The target was the molybdopterin synthase sulfur carrier subunit from an unclassified member of the Bacillota.

Target sequence: MVKVKVKVVANICDLVAGGADQEISMPADSTLADLLQKLIADSGEKFRHRIFSEDSQESDVVRKDIRLLINGRDYIFVEGLDSLLEDGDRVSIMPLMGGG

Starting binder sequence: SEKEIEKKIIEMINQFQIIPNLLPRIIAGISNPGSPSEKEREEIINQIDILADLFEALEPLFKEFLKLAFQ

Predicted complex (target, then binder):
Amino acid sequence: MVKVKVKVVANICDLVAGGADQEISMPADSTLADLLQKLIADSGEKFRHRIFSEDSQESDVVRKDIRLLINGRDYIFVEGLDSLLEDGDRVSIMPLMGGG
Amino acid sequence: SEKEIEKKIIEMINQFQIIPNLLPRIIAGISNPGSPSEKEREEIINQIDILADLFEALEPLFKEFLKLAFQ
Repeated sequence: MVKVKVKVVANICDLVAGGADQEISMPADSTLADLLQKLIADSGEKFRHRIFSEDSQESDVVRKDIRLLINGRDYIFVEGLDSLLEDGDRVSIMPLMGGG
Repeated sequence: SEKEIEKKIIEMINQFQIIPNLLPRIIAGISNPGSPSEKEREEIINQIDILADLFEALEPLFKEFLKLAFQ
């Protein structure tokens, strides 16, 4: 098991079960995608729709107004949604503030 | 190589551009405190922690860039 600290900022924190700053235990070899699916299972579809695109194509595409950070690094420069999580990792979910 | 350097510059720019999303809210929170609620205080601290993570990630990016640029 690995322990991941999850931080959620701004209006997203109203959609997440467990609060804006929580620690989640994940199986070894879990990915960022696995963590997001666990958060969706715990929090419901409003959270899913806030994070993932609503396009009719069913790909799991993170909305362009969302930043996902792993230890402060944008996930797109790690391995994207396939990024492996390690014990003590800090995952942050934040919106683009001020629109785009 | 020049392509590796360019990729690292792009990553640094992307990381730097996240700061404008956090910093103004943090500054507003600490500059105009009436008596912030415990929830408001926790939100400010949470955003500062994320900002600290951003700077922590930037340091090795700068070091790697310097290493690539002067090889």

Every structure and effect that follows came from comparing computed models of the interface, and nothing was measured.

## Candidate 1

We assessed p.Gln15Asn, p.Arg25Ile and p.Leu54His together, and the binder was predicted to underperform the working design, at this point the starting sequence. In the binder's first helix, Gln15 had hydrogen-bonded to the backbone of target Gly72 and Asp74, and Arg25 had rested against target Met97. In its second helix, Leu54 had packed against target Leu69. The variant could not be placed reliably, so no single substitution could be blamed.

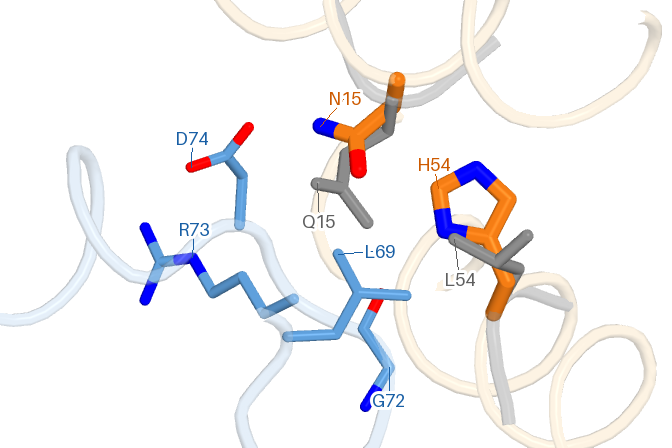
Here are p.Gln15Asn and p.Leu54His near target Leu69, Gly72, Arg73 and Asp74, with old side chains gray, new ones orange and target residues blue. Throughout, dashed lines are the polar contacts of just the one model drawn; only those that persist from model to model count as bonds in the text.

## Candidate 2

For p.Gln15Glu alone, the predicted outcome against the working design was a large loss. Again, no dependable pose emerged. Glutamate has nearly the shape of glutamine, but it cannot donate a side-chain hydrogen bond and it carries a negative charge. That charge probably sat poorly beside the backbone oxygens of the target's Gly72 loop and its acidic Asp74.

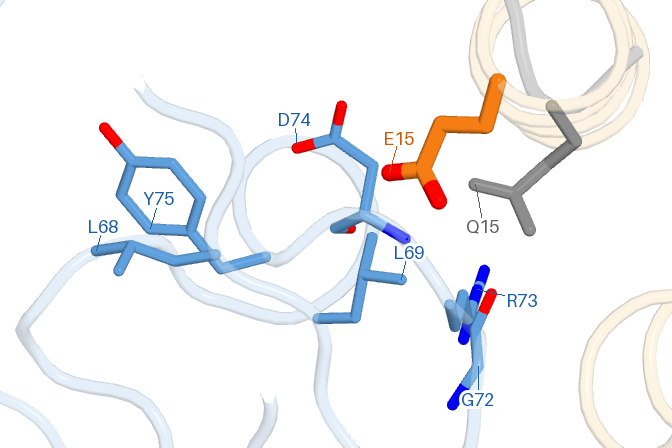
The p.Gln15Glu variant is laid onto the earlier pose, near target Gly72, Arg73 and Asp74.

## Candidate 3

Bearing p.Glu43His, p.Asp49Glu and p.Leu54Glu, the binder was expected to bind much less strongly. Along its second helix, Glu43 had grazed target Cys13, Asp49 had formed a salt bridge with target Lys7, and Leu54 had met target Leu69. The new complex was too uncertain to read. Pressing a charge against a leucine was a plausible cost, although it was never tested alone.

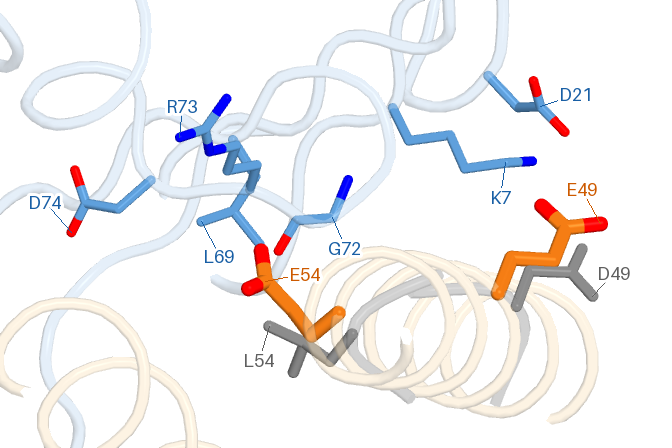
With the variant laid onto the earlier pose, p.Leu54Glu and p.Asp49Glu appear with target Lys7, Leu69 and Gly72.

## Candidate 4

In the p.Asn14Ser variant, the modelled interaction was preserved. Binder Asn14, in the first helix, had hydrogen-bonded to target Asp74 and leaned on target Phe77. The shorter serine gave up the bond but still reached the ring, which suggested that the bond was dispensable. We kept asparagine.

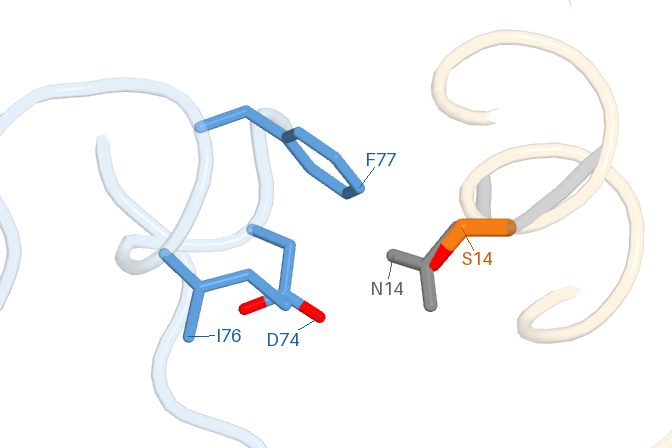
This view shows p.Asn14Ser beside target Asp74, Ile76 and Phe77.

## Candidate 5

The p.Pro24Gly variant was predicted to bind far more tightly than the working design, and it took over that role. Neither residue made steady contact with the target. Elsewhere, binder Asn46 gained a hydrogen bond to target Lys7, while binder Gln15 lost its bond to the backbone of target Asp74. That exchange hardly explained so large a gain. Removing a rigid proline may have let the first helix settle differently.

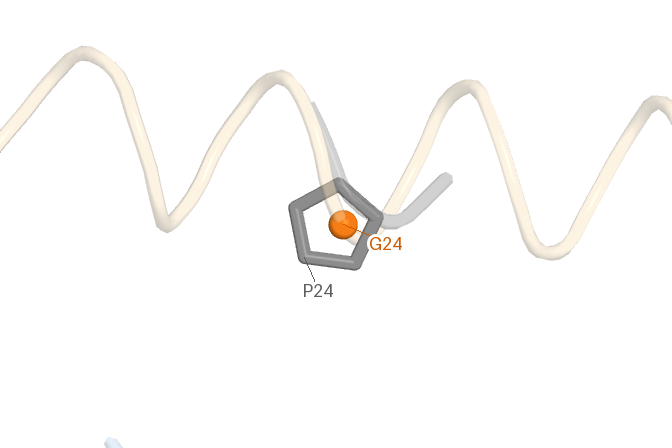
Here is p.Pro24Gly, with no target residue close enough to draw.

## Candidate 6

Next we looked at p.Gln17Phe, and the predicted call was no real change in binding. Binder Gln17, in the first helix, had only brushed target Leu96, whereas phenylalanine packed against it. Two hydrophobic side chains make a natural pair, but this extra contact apparently added little, and we left it behind.

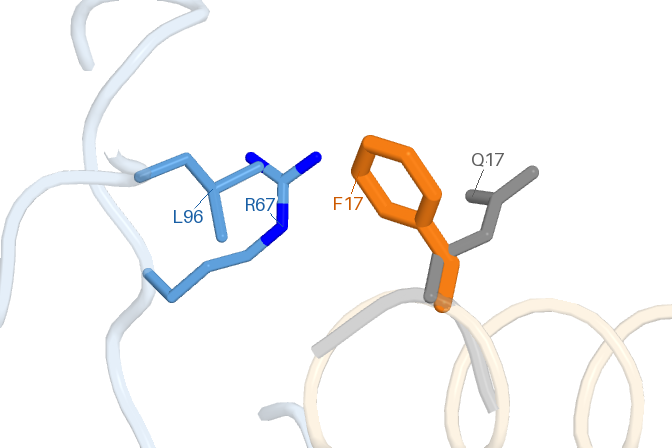
The p.Gln17Phe substitution is shown with target Arg67 and Leu96.

## Candidate 7

We assessed p.Glu11Pro with p.Ile18Phe, and the modelled binder fell far short of the working design. Proline at binder position 11 kept the contact with target Phe77 but lost the salt bridge to target Arg73. Binder Ile18 had lain against target Arg67 and Met94; phenylalanine kept Arg67 but exchanged Met94 for Leu69 and Asp74. An unfavorable approach between binder Lys8 and target Arg73 also disappeared. The lost bridge, a proline within the helix or the bulkier ring could each have outweighed that relief.

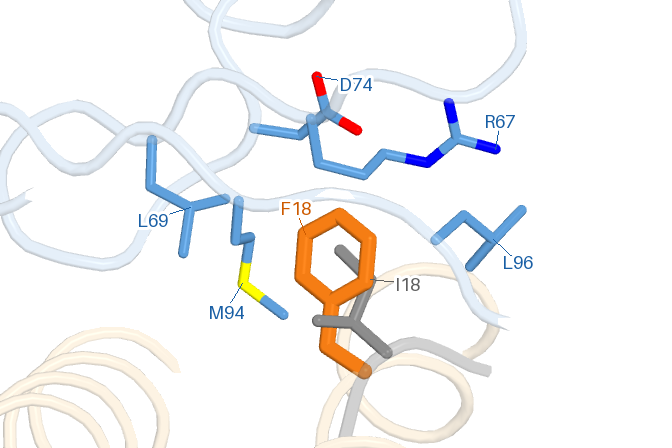
Here p.Ile18Phe sits among target Arg67, Leu69, Asp74, Met94 and Leu96.

## Candidate 8

For p.Gln15Ser, p.Asp49Met and p.Asp53Gln, the computed outcome was a heavy loss against the working design. Binder Gln15 had bonded to the backbone of target Gly72, while binder Asp49 and Asp53 had paired with Lys7 and Arg90 on the target's strands. No trustworthy pose remained. Neutralizing both acids opposite that basic surface was a likely cause, though serine may have contributed.

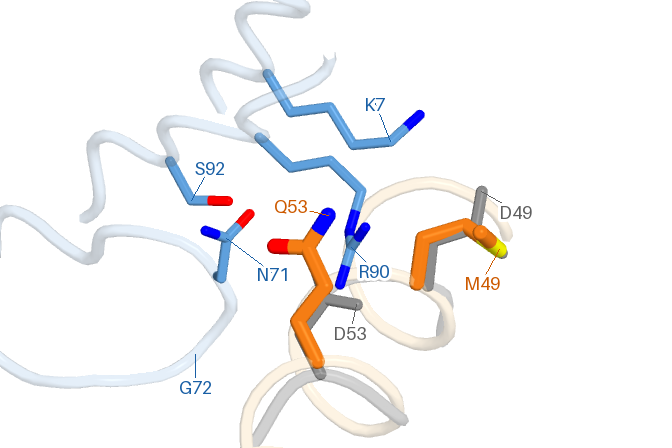
The substitutions p.Asp53Gln and p.Asp49Met are laid onto the earlier pose, near target Lys7, Arg90 and Ser92.

## Candidate 9

Bearing p.Gln15Tyr and p.Leu54Ile, the binder was predicted to bind with about the same strength, and neither substitution was retained. Tyrosine lost the hydrogen bond to target Gly72 and merely skimmed that loop. Isoleucine kept the packing on target Leu69 and also reached Gly72. So the bond from binder position 15 seemed replaceable, at least in this pairing, and glutamate's earlier trouble looked more like a matter of charge.

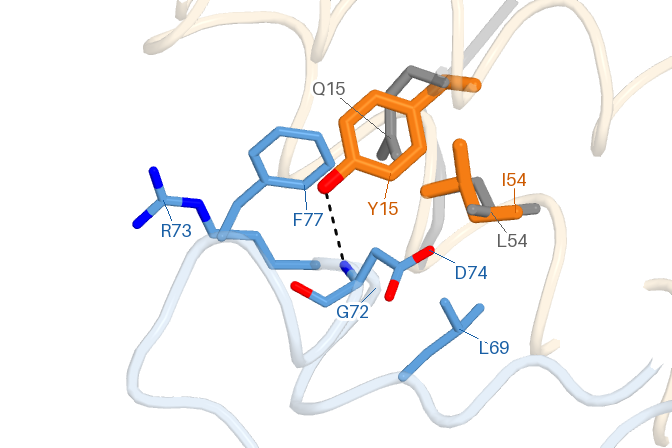
This close-up shows p.Gln15Tyr and p.Leu54Ile with target Leu69, Gly72, Arg73 and Asp74.

## Candidate 10

In the variant with p.Leu22Phe, p.Arg25Pro and p.Glu56Val, the modelled interaction was greatly weakened. Binder position 22 still lay against target Met94, which binder Asn21 now touched as well. But proline lost the packing and backbone hydrogen bond that binder Arg25 had made with target Pro95, and valine lost the salt bridge from binder Glu56 to target Arg90. Either loss might have mattered, as might distortion of the helix by proline.

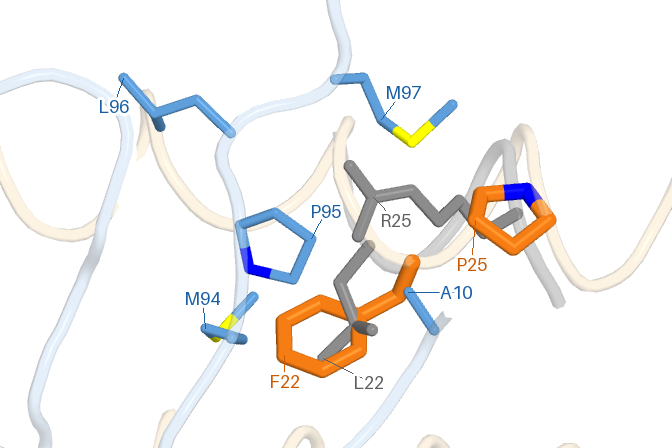
Here p.Arg25Pro and p.Leu22Phe appear with target Met94, Pro95, Leu96 and Met97.

## Candidate 11

The variant combining p.Lys7Arg, p.Ile10Ala and p.Arg25Gln was expected to bind more tightly, and it became the working design. All three lay in the binder's first helix. Arginine lightly touched target Ile76, Phe77 and Val78, where lysine had only grazed Phe77, and alanine still met that ring despite its smaller size. Glutamine kept the hydrogen bond to the backbone of target Pro95 and moved its packing to Met97. Position 25 therefore seemed not to need a charge, but the credit belonged to the trio.

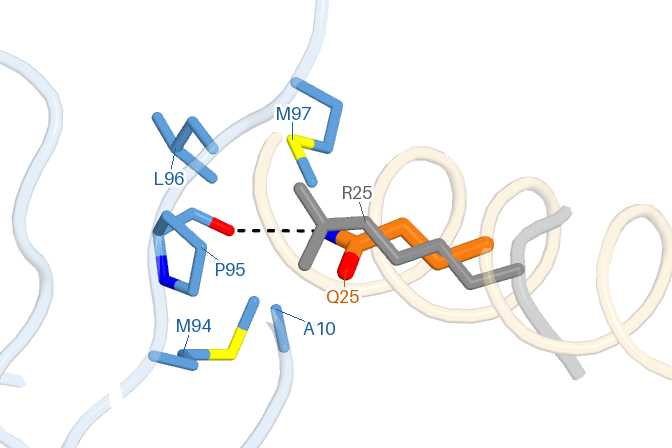
The p.Arg25Gln substitution is drawn beside target Met94, Pro95, Leu96 and Met97.

## Candidate 12

We then looked at p.Leu23Lys with p.Gln47Met, and the prediction was sharply reduced binding. Binder position 23 stayed clear of the target, and methionine packed against target Val9 just as glutamine had. Other contacts shifted: binder Glu43 moved its packing from target Val9 to Cys13, binder Asn46 stopped packing on target Lys7, and binder Arg7 and Ile18 gained contacts. These changes offered no clear explanation, though replacing a leucine with a charge might have disturbed the binder's own fold.

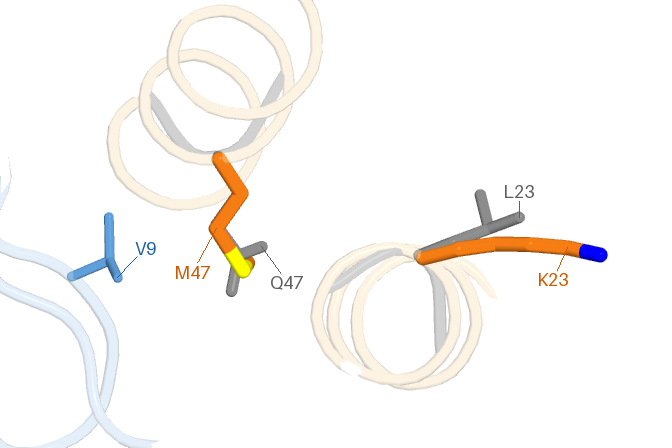
This view shows p.Gln47Met and p.Leu23Lys, with target Val9.

## Candidate 13

We assessed p.Arg7Phe with p.Ile50Gln, and the binder was predicted to underperform the working design by a wide margin. Phenylalanine packed against target Phe77, which arginine had only brushed. Glutamine touched the same target residues as binder Ile50, namely Lys7, Val9 and Ser92, but binder Asn46 lost its hold on target Lys7. A polar amide may have suited that spot less well than isoleucine, although the two substitutions were not separated.

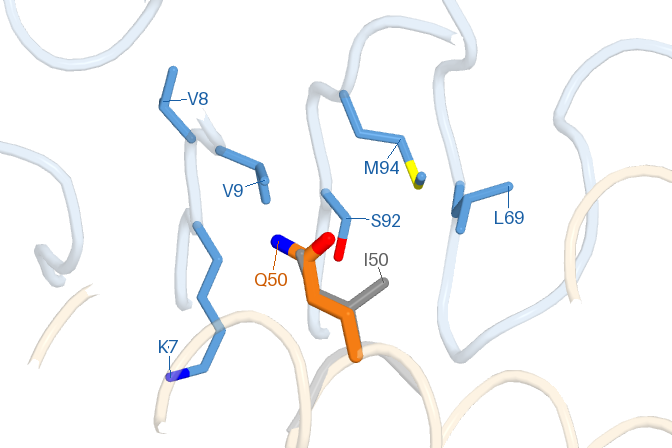
Here p.Ile50Gln faces target Lys7, Val9, Leu69, Ser92 and Met94.

## Candidate 14

For p.Glu11Leu, p.Asp49Met and p.Asp53Thr, the predicted outcome was a large loss against the working design. These binder acids had formed salt bridges with target Arg73, Lys7 and Arg90, respectively, and the variant found no convincing placement. As in candidate 8, stripping negative charge from the binder appeared costly opposite these basic residues.

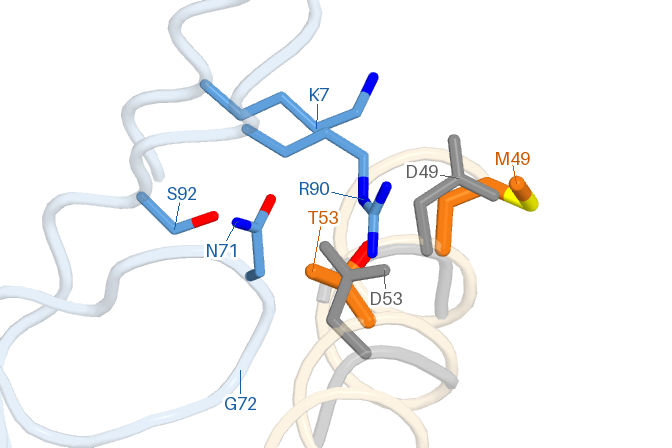
Laid onto the earlier pose, p.Asp53Thr and p.Asp49Met are shown with target Lys7, Arg90 and Ser92.

## Candidate 15

Bearing p.Glu43Lys and p.Asn46Gln, the binder was modelled as binding less strongly. Binder Glu43 had packed against target Val9 and bonded to the backbone of Ala10; lysine instead touched target Cys13 and formed a salt bridge with Asp14. The longer glutamine at binder position 46 left target Lys7 for Ala20 and Asp21, and binder Asp49 lost its packing on that lysine. The new contacts apparently failed to repay those given up.

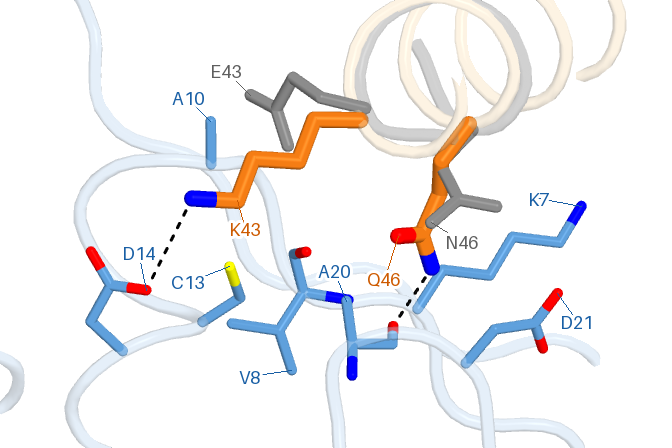
Here are p.Asn46Gln and p.Glu43Lys with target Lys7, Ala10, Cys13, Asp14, Ala20 and Asp21.

## Candidate 16

In the variant carrying p.Asn14Gly, p.Glu43Lys and p.Asp53Asn, the predicted interaction was severely weakened. Glycine lost both target Asp74 and Phe77, whereas serine had earlier kept the ring. Lysine again left target Val9 and Ala10 for Cys13. Asparagine reduced the salt bridge with target Arg90 to a hydrogen bond, and binder Asn46 no longer packed on target Lys7. The damage may well have been cumulative.

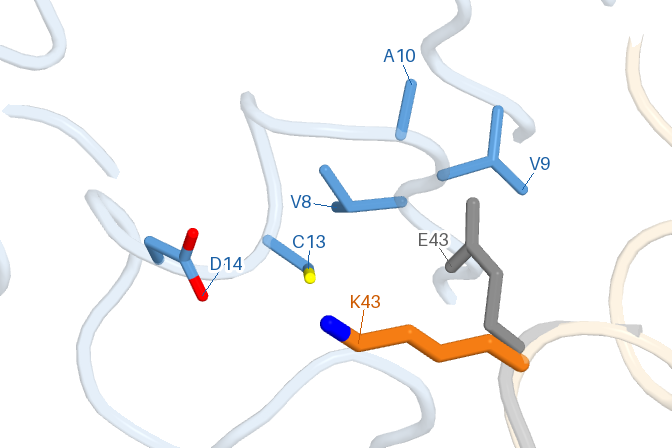
The p.Glu43Lys substitution appears with target Val9, Ala10, Cys13 and Asp14.

## Candidate 17

The variant with p.Leu22Met, p.Glu43Phe and p.Glu56Asp was expected to bind far less tightly than the working design. Methionine preserved the contact with target Met94, though binder Ile18 lost its own. Phenylalanine let go of target Val9 and Ala10. Aspartate kept the charge of binder Glu56 but no longer engaged target Arg90, which suggested that a salt bridge there needed reach too. The share of each substitution remained unknown.

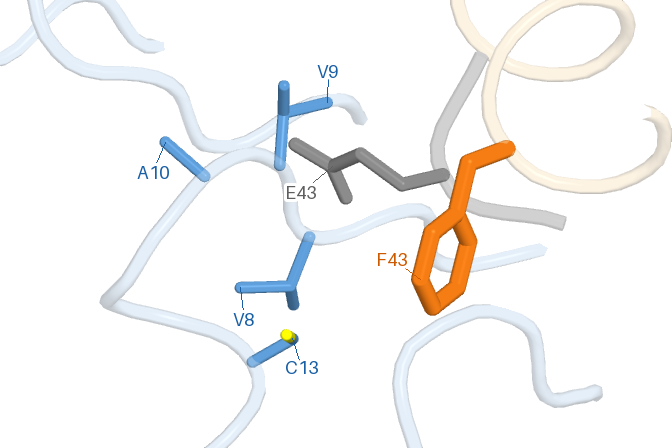
This close-up places p.Glu43Phe near target Val8, Val9, Ala10 and Cys13.

## Candidate 18

We looked at p.Ile45Lys, and the predicted call was essentially unchanged binding. Neither side chain at this position in the binder's second helix made lasting contact with the target, which probably explained why a new charge mattered so little. The working design kept isoleucine.

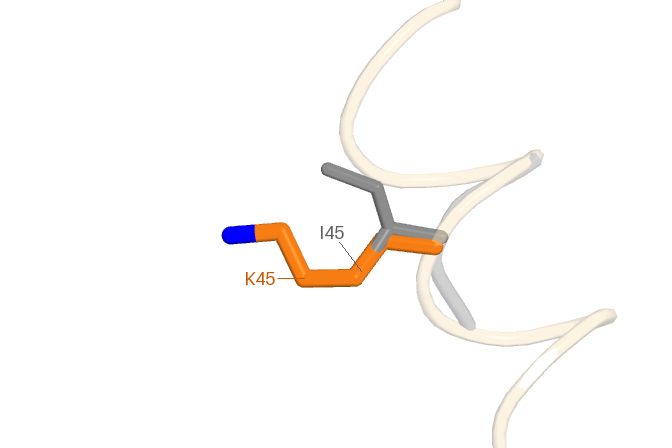
Here is p.Ile45Lys, with no target residue near enough to show.

## Candidate 19

We assessed p.Glu43Asn with p.Leu61Ile, and the binder was predicted to outperform the working design, so both were carried forward. Asparagine gave up the packing on target Val9 but kept the backbone hydrogen bond to Ala10, which lysine and phenylalanine had lost. Isoleucine packed against target Arg73, where leucine had made no steady contact. Binder Glu64 also gained a salt bridge to that arginine, and binder Arg7 a hydrogen bond to the backbone of target Ile76. Either substitution could have driven the gain.

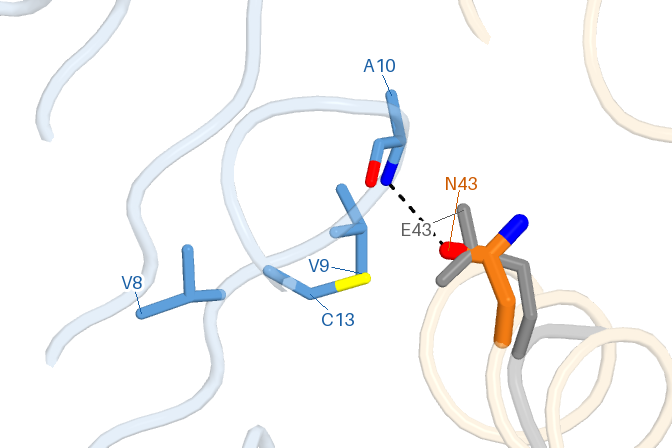
The p.Glu43Asn substitution is shown with target Val8, Val9, Ala10 and Cys13.

## What the predictions favored

Candidate 19 was the best design overall, with a confidently modelled interface and far better predicted binding than the start. It carried p.Lys7Arg, p.Ile10Ala, p.Pro24Gly, p.Arg25Gln, p.Glu43Asn and p.Leu61Ile.

Final binder sequence: SEKEIERKIAEMINQFQIIPNLLGQIIAGISNPGSPSEKERENIINQIDILADLFEALEPIFKEFLKLAFQ

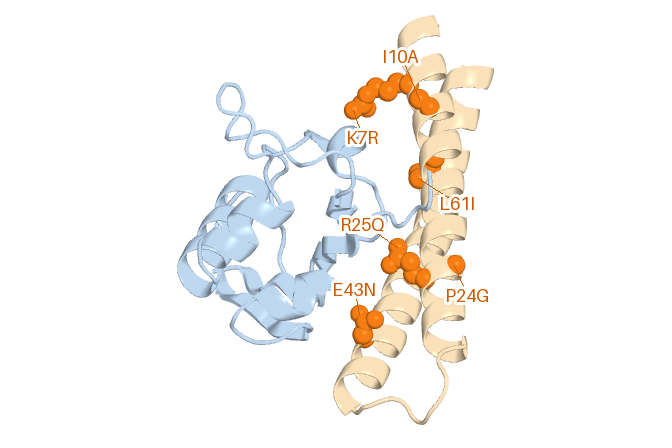
The whole final complex is shown with the target pale blue, the binder pale orange and side chains that differ from the start as orange spheres.

So what did this target want? The predictions favored acids opposite its basic residues: binder Asp49 at target Lys7, Asp53 and the longer Glu56 at target Arg90, and Glu11 and Glu64 at target Arg73. They also favored aliphatic side chains, with binder Ile18 and Leu22 on target Met94, Ile50 on target Val9, leucine or isoleucine at position 54 on target Leu69, and Ile61 on target Arg73. Around target Phe77, small residues sufficed at binder positions 10 and 14, alongside Arg7.

Neutral amides suited the target's exposed backbone, with binder Gln15 at Gly72, Asn21 at Met97, Gln25 at Pro95 and Asn43 at Ala10, while binder Asn46 held the side chain of target Lys7. Away from the interface, glycine was strongly preferred to proline at binder position 24.

The clearest thing to avoid was glutamate at binder position 15. The predictions also argued against removing the salt-bridging acids, putting proline at 11 or 25, making 50 or 54 polar, or placing lysine or an aromatic ring at 43, though those warnings all rested on candidates with several substitutions at once.